# A nanobody against an Enterococcus DUF7448 domain-containing protein

Target, the Enterococcus DUF7448 domain-containing protein or one domain of it: MWKDYVSLKELKKDLIFKKIVEWSESELILEDGTKLEVVCSEYDCCAYAGGEFKNVKLDAVITDIKIFDKGKRGYNGDGHTSYAEVVVYHNRNEIAKAKCTANDGNGGYYYSVCALKVKDKLCVVTDA

Starting nanobody, numbered sequentially along the chain: EVQLVESGGGLVQAGGSLRLSCVASGISIRNHIFAWYRQPPGNERDWVATILFKRIDYADSVKGRFTVSRDNAKNTLYLQMNSLEPEDTATYYCWDNNDDIWGQGTLVTVSS

In silico complex, binder last:
Amino acid sequence: MWKDYVSLKELKKDLIFKKIVEWSESELILEDGTKLEVVCSEYDCCAYAGGEFKNVKLDAVITDIKIFDKGKRGYNGDGHTSYAEVVVYHNRNEIAKAKCTANDGNGGYYYSVCALKVKDKLCVVTDA
Amino acid sequence: EVQLVESGGGLVQAGGSLRLSCVASGISIRNHIFAWYRQPPGNERDWVATILFKRIDYADSVKGRFTVSRDNAKNTLYLQMNSLEPEDTATYYCWDNNDDIWGQGTLVTVSS
Repeated sequence: MWKDYVSLKELKKDLIFKKIVEWSESELILEDGTKLEVVCSEYDCCAYAGGEFKNVKLDAVITDIKIFDKGKRGYNGDGHTSYAEVVVYHNRNEIAKAKCTANDGNGGYYYSVCALKVKDKLCVVTDA
Repeated sequence: EVQLVESGGGLVQAGGSLRLSCVASGISIRNHIFAWYRQPPGNERDWVATILFKRIDYADSVKGRFTVSRDNAKNTLYLQMNSLEPEDTATYYCWDNNDDIWGQGTLVTVSS
């Protein structure tokens, strides 16, 4: 398996039915010490990717995670940026959200990948 | 249900060309890492190429002769094989890294 990229279904196995006990812009920390991070897992040159959690509800049990494609914008020398949202649920209620981006750099000649990371596993959120 | 279906295999003379296709269903191939493998008769499965976002890596034995591409609109991966040699005879498989799903394979036979 290349760089341990997995599907969201596989990534969720380490996360569901655990409480969020701490958070920052780039990560959620669960009750058993598991970290869910938003990272730039690949990049070239001037491209970048990443995301930020906001308004995280502590002591809420994760029951699902979904990734929503929010489209791609830009061109004419500025490159393109792909947008996505990672939403963490407790019984259909949003308990955390990360707004994520990936950019393909000047002229669109480069690339980047925004991914969720848990332990050694990566799940692509968006790429450009 | 995620499925990968390879096609395009067949009998070809040495020096010839073939184009293999891998059609995905049940997933979008966007955001997934895919690879081509091959299994020569009576041997283990060998890595051929990996397509990673905008980057493609090839095994040394096929570099310069084989080209991988994807068509997101058709949800299809391609393997263009040129300058085929009898040693390229194998069943060729596509693999979805992120779901750990294999296709059923398509047989390529290169005659001398």

All structures and changes in binding were predicted by computation, and none was measured.

## Contacts across the binding loops

Given N31R+K54I, the model expected weaker binding, and the starting design remained the incumbent. Binder Asn31, in CDR1, had rested against target Val124. Lys54, in CDR2, had formed a salt bridge with target Asp104, hydrogen-bonded to the backbone of Gly108 and Tyr110, and lain against Tyr111. Isoleucine cannot supply those polar bonds, but the candidate could not be placed reliably, and either swap may have been responsible.

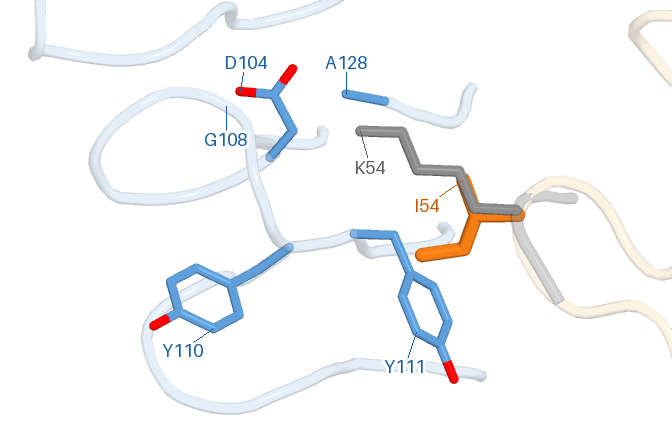
K54I, laid onto the earlier pose, is shown near target Asp104, Gly108, Tyr110 and Tyr111, with the old side chain gray, the new one orange and target residues blue. In every panel, a dashed line is a polar contact in that particular model; the text follows the consensus of the predictions, so the two can differ.

Swapped into the incumbent, L52F+N98L impaired predicted binding and was dropped. Binder Leu52 had touched target Trp2, while Asn98, in CDR3, had contacted target Tyr5 and Val6 and shared a backbone hydrogen bond with Ser7. The bulkier ring or the loss of the amide might have disturbed the fit, but no dependable pose emerged to tell them apart.

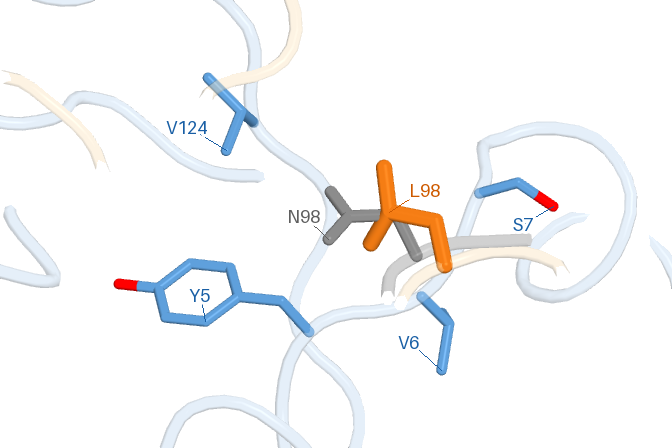
N98L is shown with target Tyr5, Val6, Ser7 and Val124.

## Around the target's N-terminal segment

N97I was worth a look, because it improved predicted binding, and it was carried forward. Binder Asn97 had hydrogen-bonded to the backbone of target Trp2 and Tyr5, whereas isoleucine packed against Trp2 and Val6. Framework Trp47 also reached target Trp2, although other contacts went, including the binder's Lys54 salt bridge. This patch apparently rewarded nonpolar surface more than an amide's hydrogen bonds.

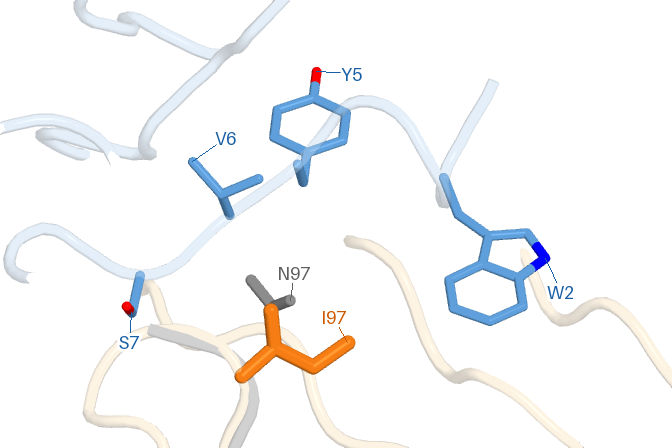
N97I is shown with target Trp2, Tyr5, Val6 and Ser7, the old binder laid onto the new pose.

Given R30N+I97A+D100N, binding was expected to be greatly diminished, and the incumbent stayed. The swaps removed the charge that paired binder Arg30 with target Asp69, shortened the side chain covering target Trp2 and Val6, and neutralized binder Asp100, which only grazed target Ser7. The first two looked costlier, but the pose was uncertain and neither was isolated.

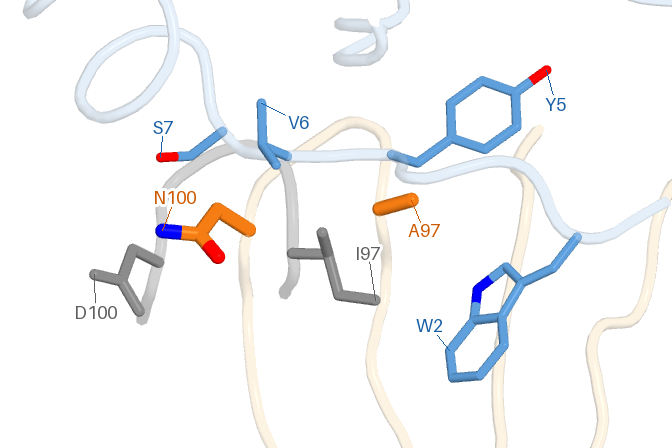
I97A and D100N are shown with target Trp2, Tyr5, Val6 and Ser7.

Introduced into the incumbent, I33L greatly boosted predicted binding and was kept. Binder Ile33, in CDR1, had touched target Tyr5 and Val124, and leucine retained only Tyr5. Meanwhile binder Leu52 left Tyr5 for target Val113, Val124 and Asp127, and binder Phe53 lost Asp127. Moving the side chain's branch point may have let CDR2 settle better, since position 33 itself gained no partner.

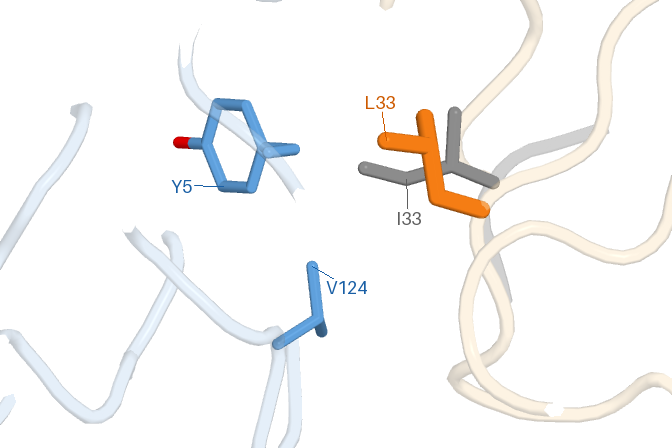
I33L is shown with target Tyr5 and Val124.

D57R merited a look, because it weakened predicted binding; it was set aside. Both aspartate and arginine at this CDR2 position lay against target Trp2, so the contacts did not explain the decline.

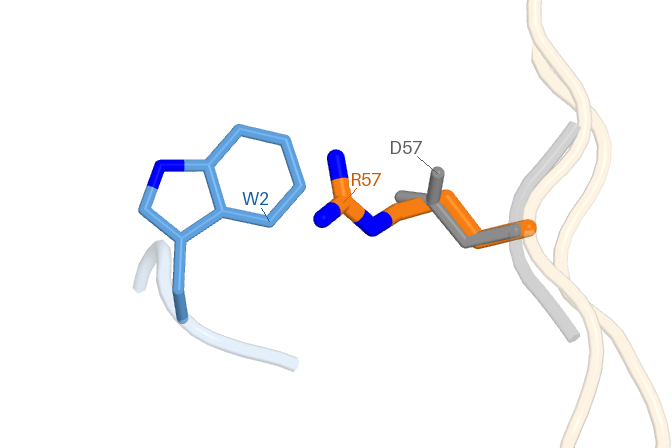
D57R is shown with target Trp2.

With D100G, the model expected essentially unaltered binding, and the incumbent stood. Glycine brushed target Ser7 as lightly as aspartate had, and binder Ile97 picked up target Tyr5. The aspartate side chain seemed to contribute little.

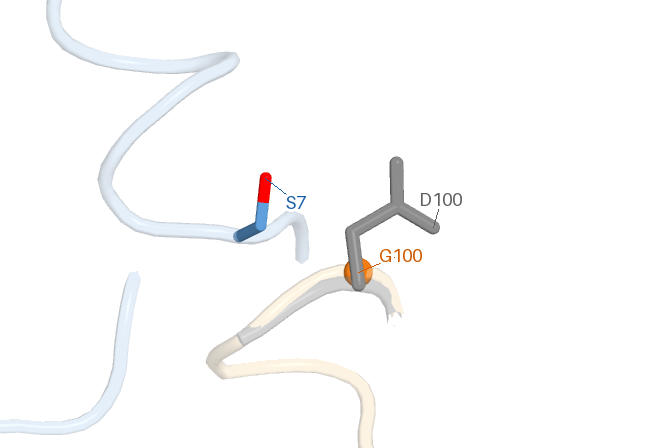
D100G is shown with target Ser7.

Placed in the incumbent, L33A severely impaired predicted binding and was discarded. Binder Leu33 had packed against target Tyr5, and with alanine no trustworthy complex was found. A lone methyl group probably left too much space beside the aromatic ring.

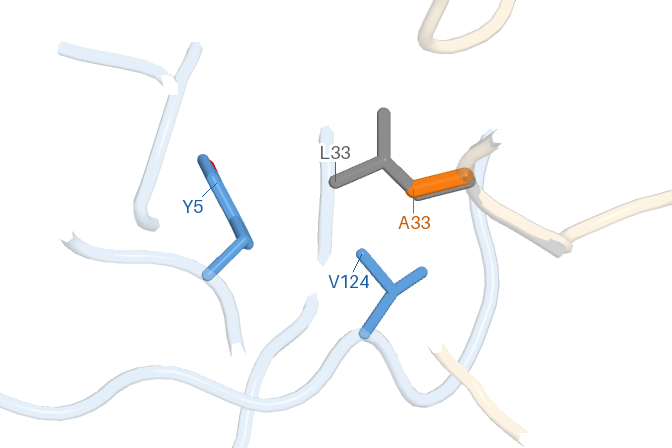
L33A is shown with target Tyr5 and Val124.

I97M deserved attention, because it lowered predicted binding, leaving the incumbent in place. Binder Ile97 had sat against target Val6, its backbone hydrogen-bonded to that of Ser7. Methionine only skimmed target Trp2, Tyr5, Val6 and Ser7. A flexible, unbranched chain apparently could not replace isoleucine's compact shape.

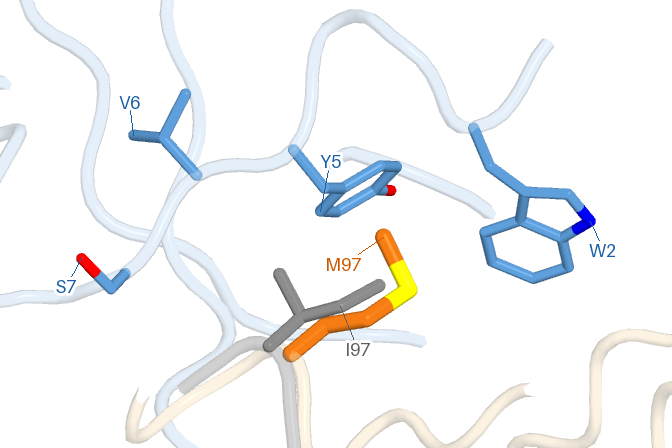
I97M is shown with target Trp2, Tyr5, Val6 and Ser7.

## CDR2 and its neighbors

Given F53A+D57R, the model expected improved binding, and both swaps were carried forward. Binder Phe53 had leaned on target Ala128, whereas alanine met Asp127; position 57 stayed against target Trp2. Binder Arg55 gained a hydrogen bond to target Tyr111, and binder Leu52 exchanged target Val124 and Asp127 for Tyr5 and Glu42. Because D57R alone had fared worse in the same incumbent, the gain pointed to F53A, at least alongside Arg57. Removing the ring perhaps gave the loop room to reseat.

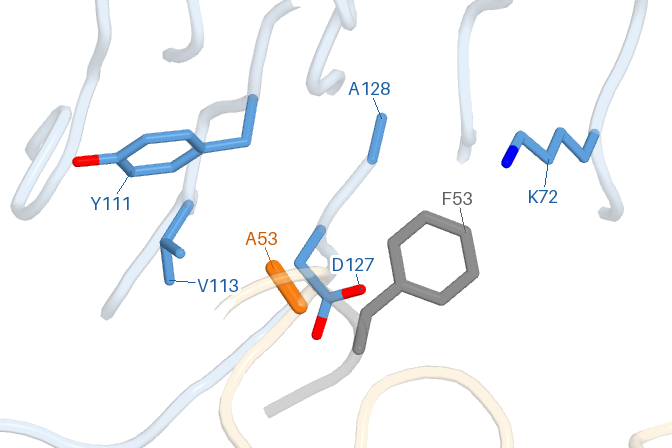
F53A is shown with target Lys72, Tyr111, Val113, Asp127 and Ala128.

Swapped into the new incumbent, I97L impaired predicted binding and was not kept. Leucine touched target Tyr5 as well as Val6, but the backbone hydrogen bond to Ser7 disappeared, and binder Leu52 lost target Glu42. As with methionine, hydrophobicity was not enough. Isoleucine's branch next to the backbone may have helped hold CDR3 in position.

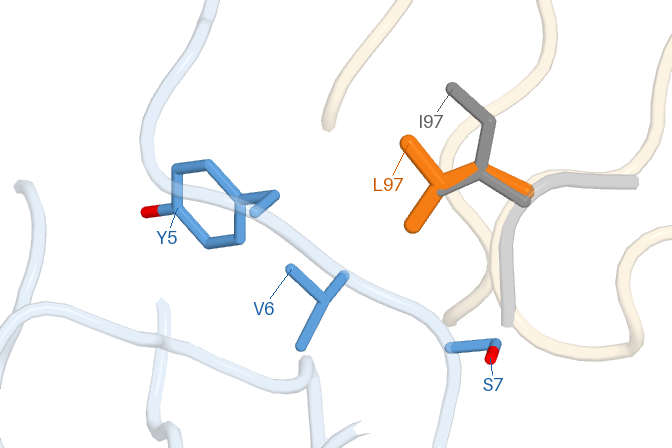
I97L is shown with target Tyr5, Val6 and Ser7.

L52D was worth examining, because it sharply reduced predicted binding; it was rejected. Binder Leu52 had nestled among target Trp2, Tyr5, Glu42 and Val113. The candidate had no convincing pose, plausibly because it put a carboxylate in a largely nonpolar site beside another acid.

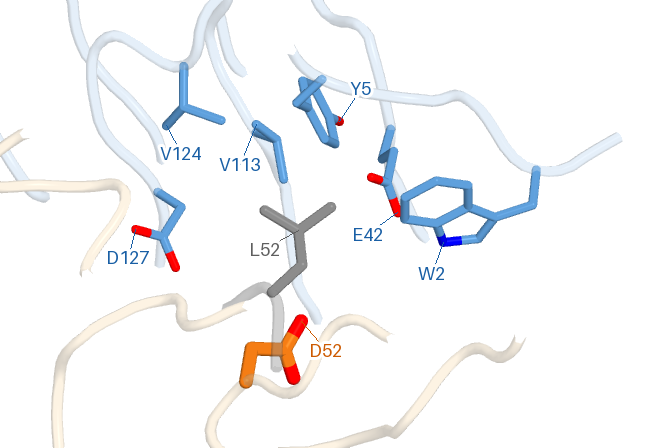
L52D is shown with target Trp2, Tyr5, Glu42, Val113, Val124 and Asp127.

With I56K, binding was expected to stay about the same, and the incumbent was retained. Either side chain made only glancing contact with target Trp2, suggesting that this CDR2 position lay outside the working interface.

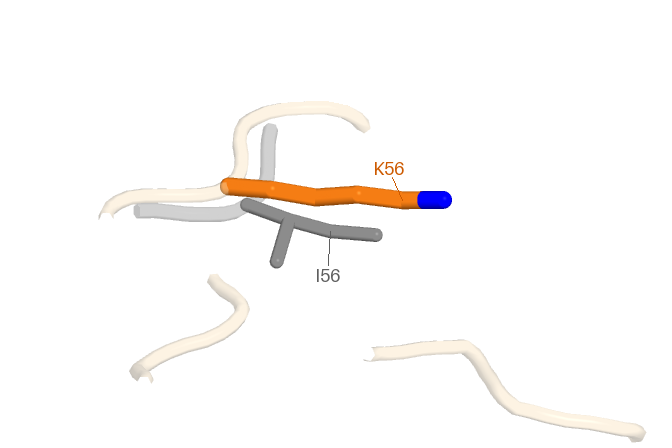
I56K is shown with no target residue close enough to be drawn.

Introduced together, L33I+R57W+D99N boosted predicted binding and produced a new incumbent. The restored binder Ile33 touched target Val124 as well as Tyr5. Trp57 took arginine's place against target Trp2, offering a broad aromatic surface, and position 99 still only grazed target Ser7. Binder Trp47 moved from target Met1 to Trp2, Ala53 gained target Tyr111, and Leu52 traded target Trp2 and Glu42 for Val124. No single swap could be credited, so the result did not show that isoleucine had overtaken leucine at position 33.

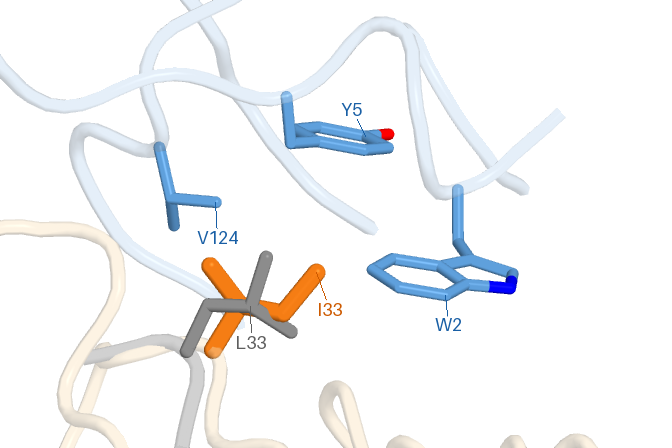
L33I is shown with target Trp2, Tyr5 and Val124.

## CDR1 and the surrounding contacts

N31Q+R55K+I97V was worth a look, because it impaired predicted binding; none of its swaps was kept. Binder Asn31 had packed against target Thr126 and hydrogen-bonded to both that residue and the Asp127 backbone. The longer glutamine kept only the bond to Thr126. Binder Lys55 preserved arginine's salt bridge to target Glu42 and its contact with Tyr111. Binder Val97 held target Val6 but lost Trp2 and the Ser7 backbone bond. The losses at 31 and 97 were therefore the likelier causes.

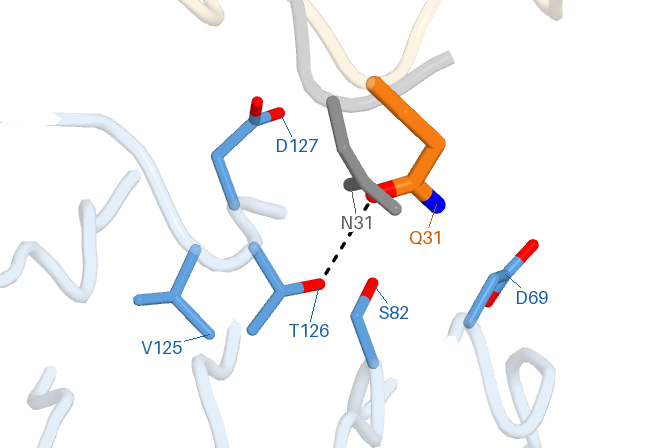
N31Q is shown with target Asp69, Ser82, Val125, Thr126 and Asp127.

Given N31E, the model expected diminished binding, and the incumbent stayed. Glutamate maintained the packing and hydrogen bond with target Thr126, but lost the bond to the Asp127 backbone and brought a negative charge near target Asp69. Repulsion probably added to the poorer fit of a longer side chain.

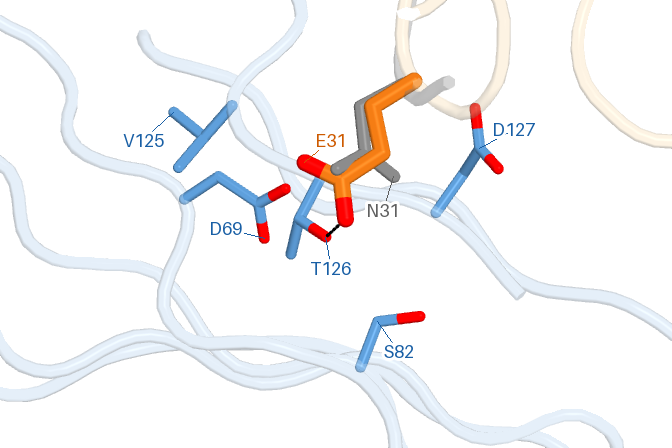
N31E is shown with target Asp69, Ser82, Val125, Thr126 and Asp127.

Swapped into the incumbent, R30T+N31F+D100E greatly impaired predicted binding and was dropped. Binder Thr30 lost arginine's salt bridge to target Asp69 and found no lasting partner. Binder Phe31 lay against target Asp69, Thr126 and Asp127 without asparagine's hydrogen bonds. Binder Glu100 touched and hydrogen-bonded to target Ser7 but approached the like-charged Glu10. Binder Ile33 also lost target Val124, and CDR3 lost its backbone bonds to target Ser7 and Leu8. The new packing apparently could not repay these combined losses.

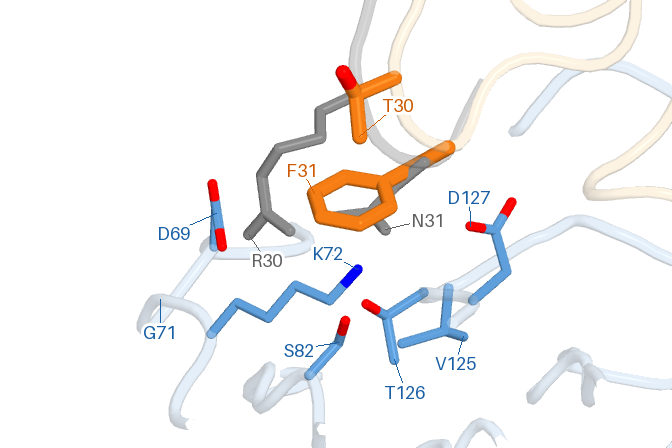
N31F and R30T are shown with target Asp69, Lys72, Thr126 and Asp127.

I33P+T50I+K54I merited attention, because it severely weakened predicted binding; it too was discarded. Binder Ile33 had contacted target Tyr5 and Val124, and Thr50 had touched target Trp2. Binder Lys54 had lain along target Tyr111 while bonding to the backbone of Gly108 and Tyr110. Proline could have distorted CDR1, and isoleucine at 54 could not make lysine's bonds, but the swaps were not separated and no reliable pose was obtained.

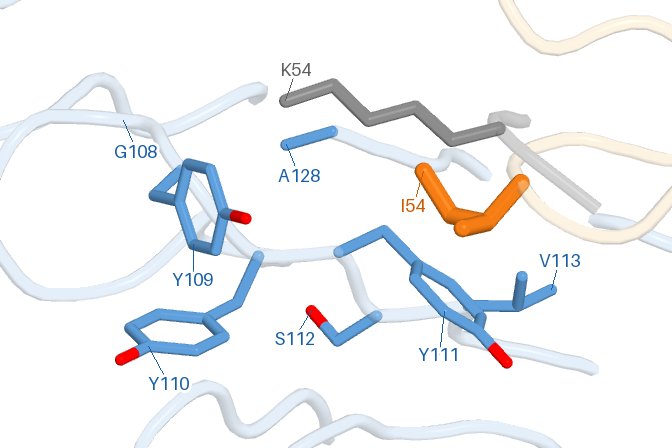
K54I, laid onto the earlier pose, is shown with target Gly108, Tyr109, Tyr110 and Tyr111.

## What the target wanted from a binder

The best design was the incumbent established by L33I+R57W+D99N: EVQLVESGGGLVQAGGSLRLSCVASGISIRNHIFAWYRQPPGNERDWVATILAKRIWYADSVKGRFTVSRDNAKNTLYLQMNSLEPEDTATYYCWDINNDIWGQGTLVTVSS

It differed from the start by F53A+D57W+N97I+D99N and was predicted to bind far better, with a confidently modelled interface.

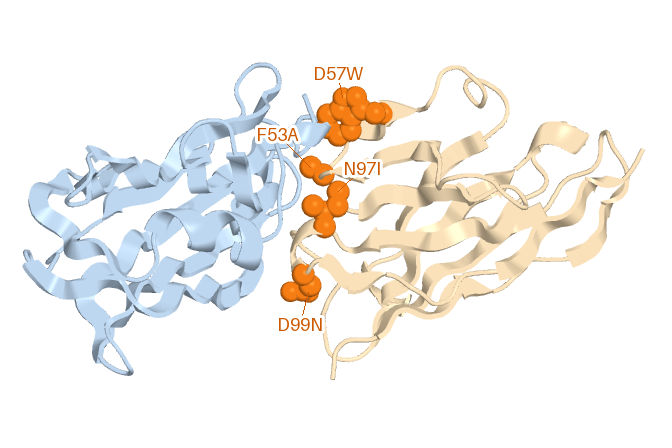
The whole final complex is shown with the target pale blue, the binder pale orange and the side chains that differ from the start as orange spheres.

The predictions favored well-fitted nonpolar cover for target Trp2, Tyr5, Val6, Val113 and Val124. On the binder, that meant leucine or isoleucine at 33, leucine at 52 and isoleucine at 97, with Trp47, Thr50 and Trp57 gathered around target Trp2. A small residue at 53 was favored, although tested only alongside a swap at 57.

Polar contacts completed the modelled interface. Binder Arg30 paired with target Asp69, and Arg55 with target Glu42. Binder Asn31 bonded to target Thr126 and Asp127, and Lys54 to the backbone of target Gly108 and Tyr110. The backbone of binder residues 97 and 98 met that of target Ser7 and Leu8. Lysine at binder position 56 and glycine at 100 made little predicted difference.

The predictions argued most directly against alanine at binder position 33, acids at 31 or 52, and methionine or leucine at 97. They also favored keeping binder Arg30 and Lys54, though those were only ever replaced in combination with other swaps.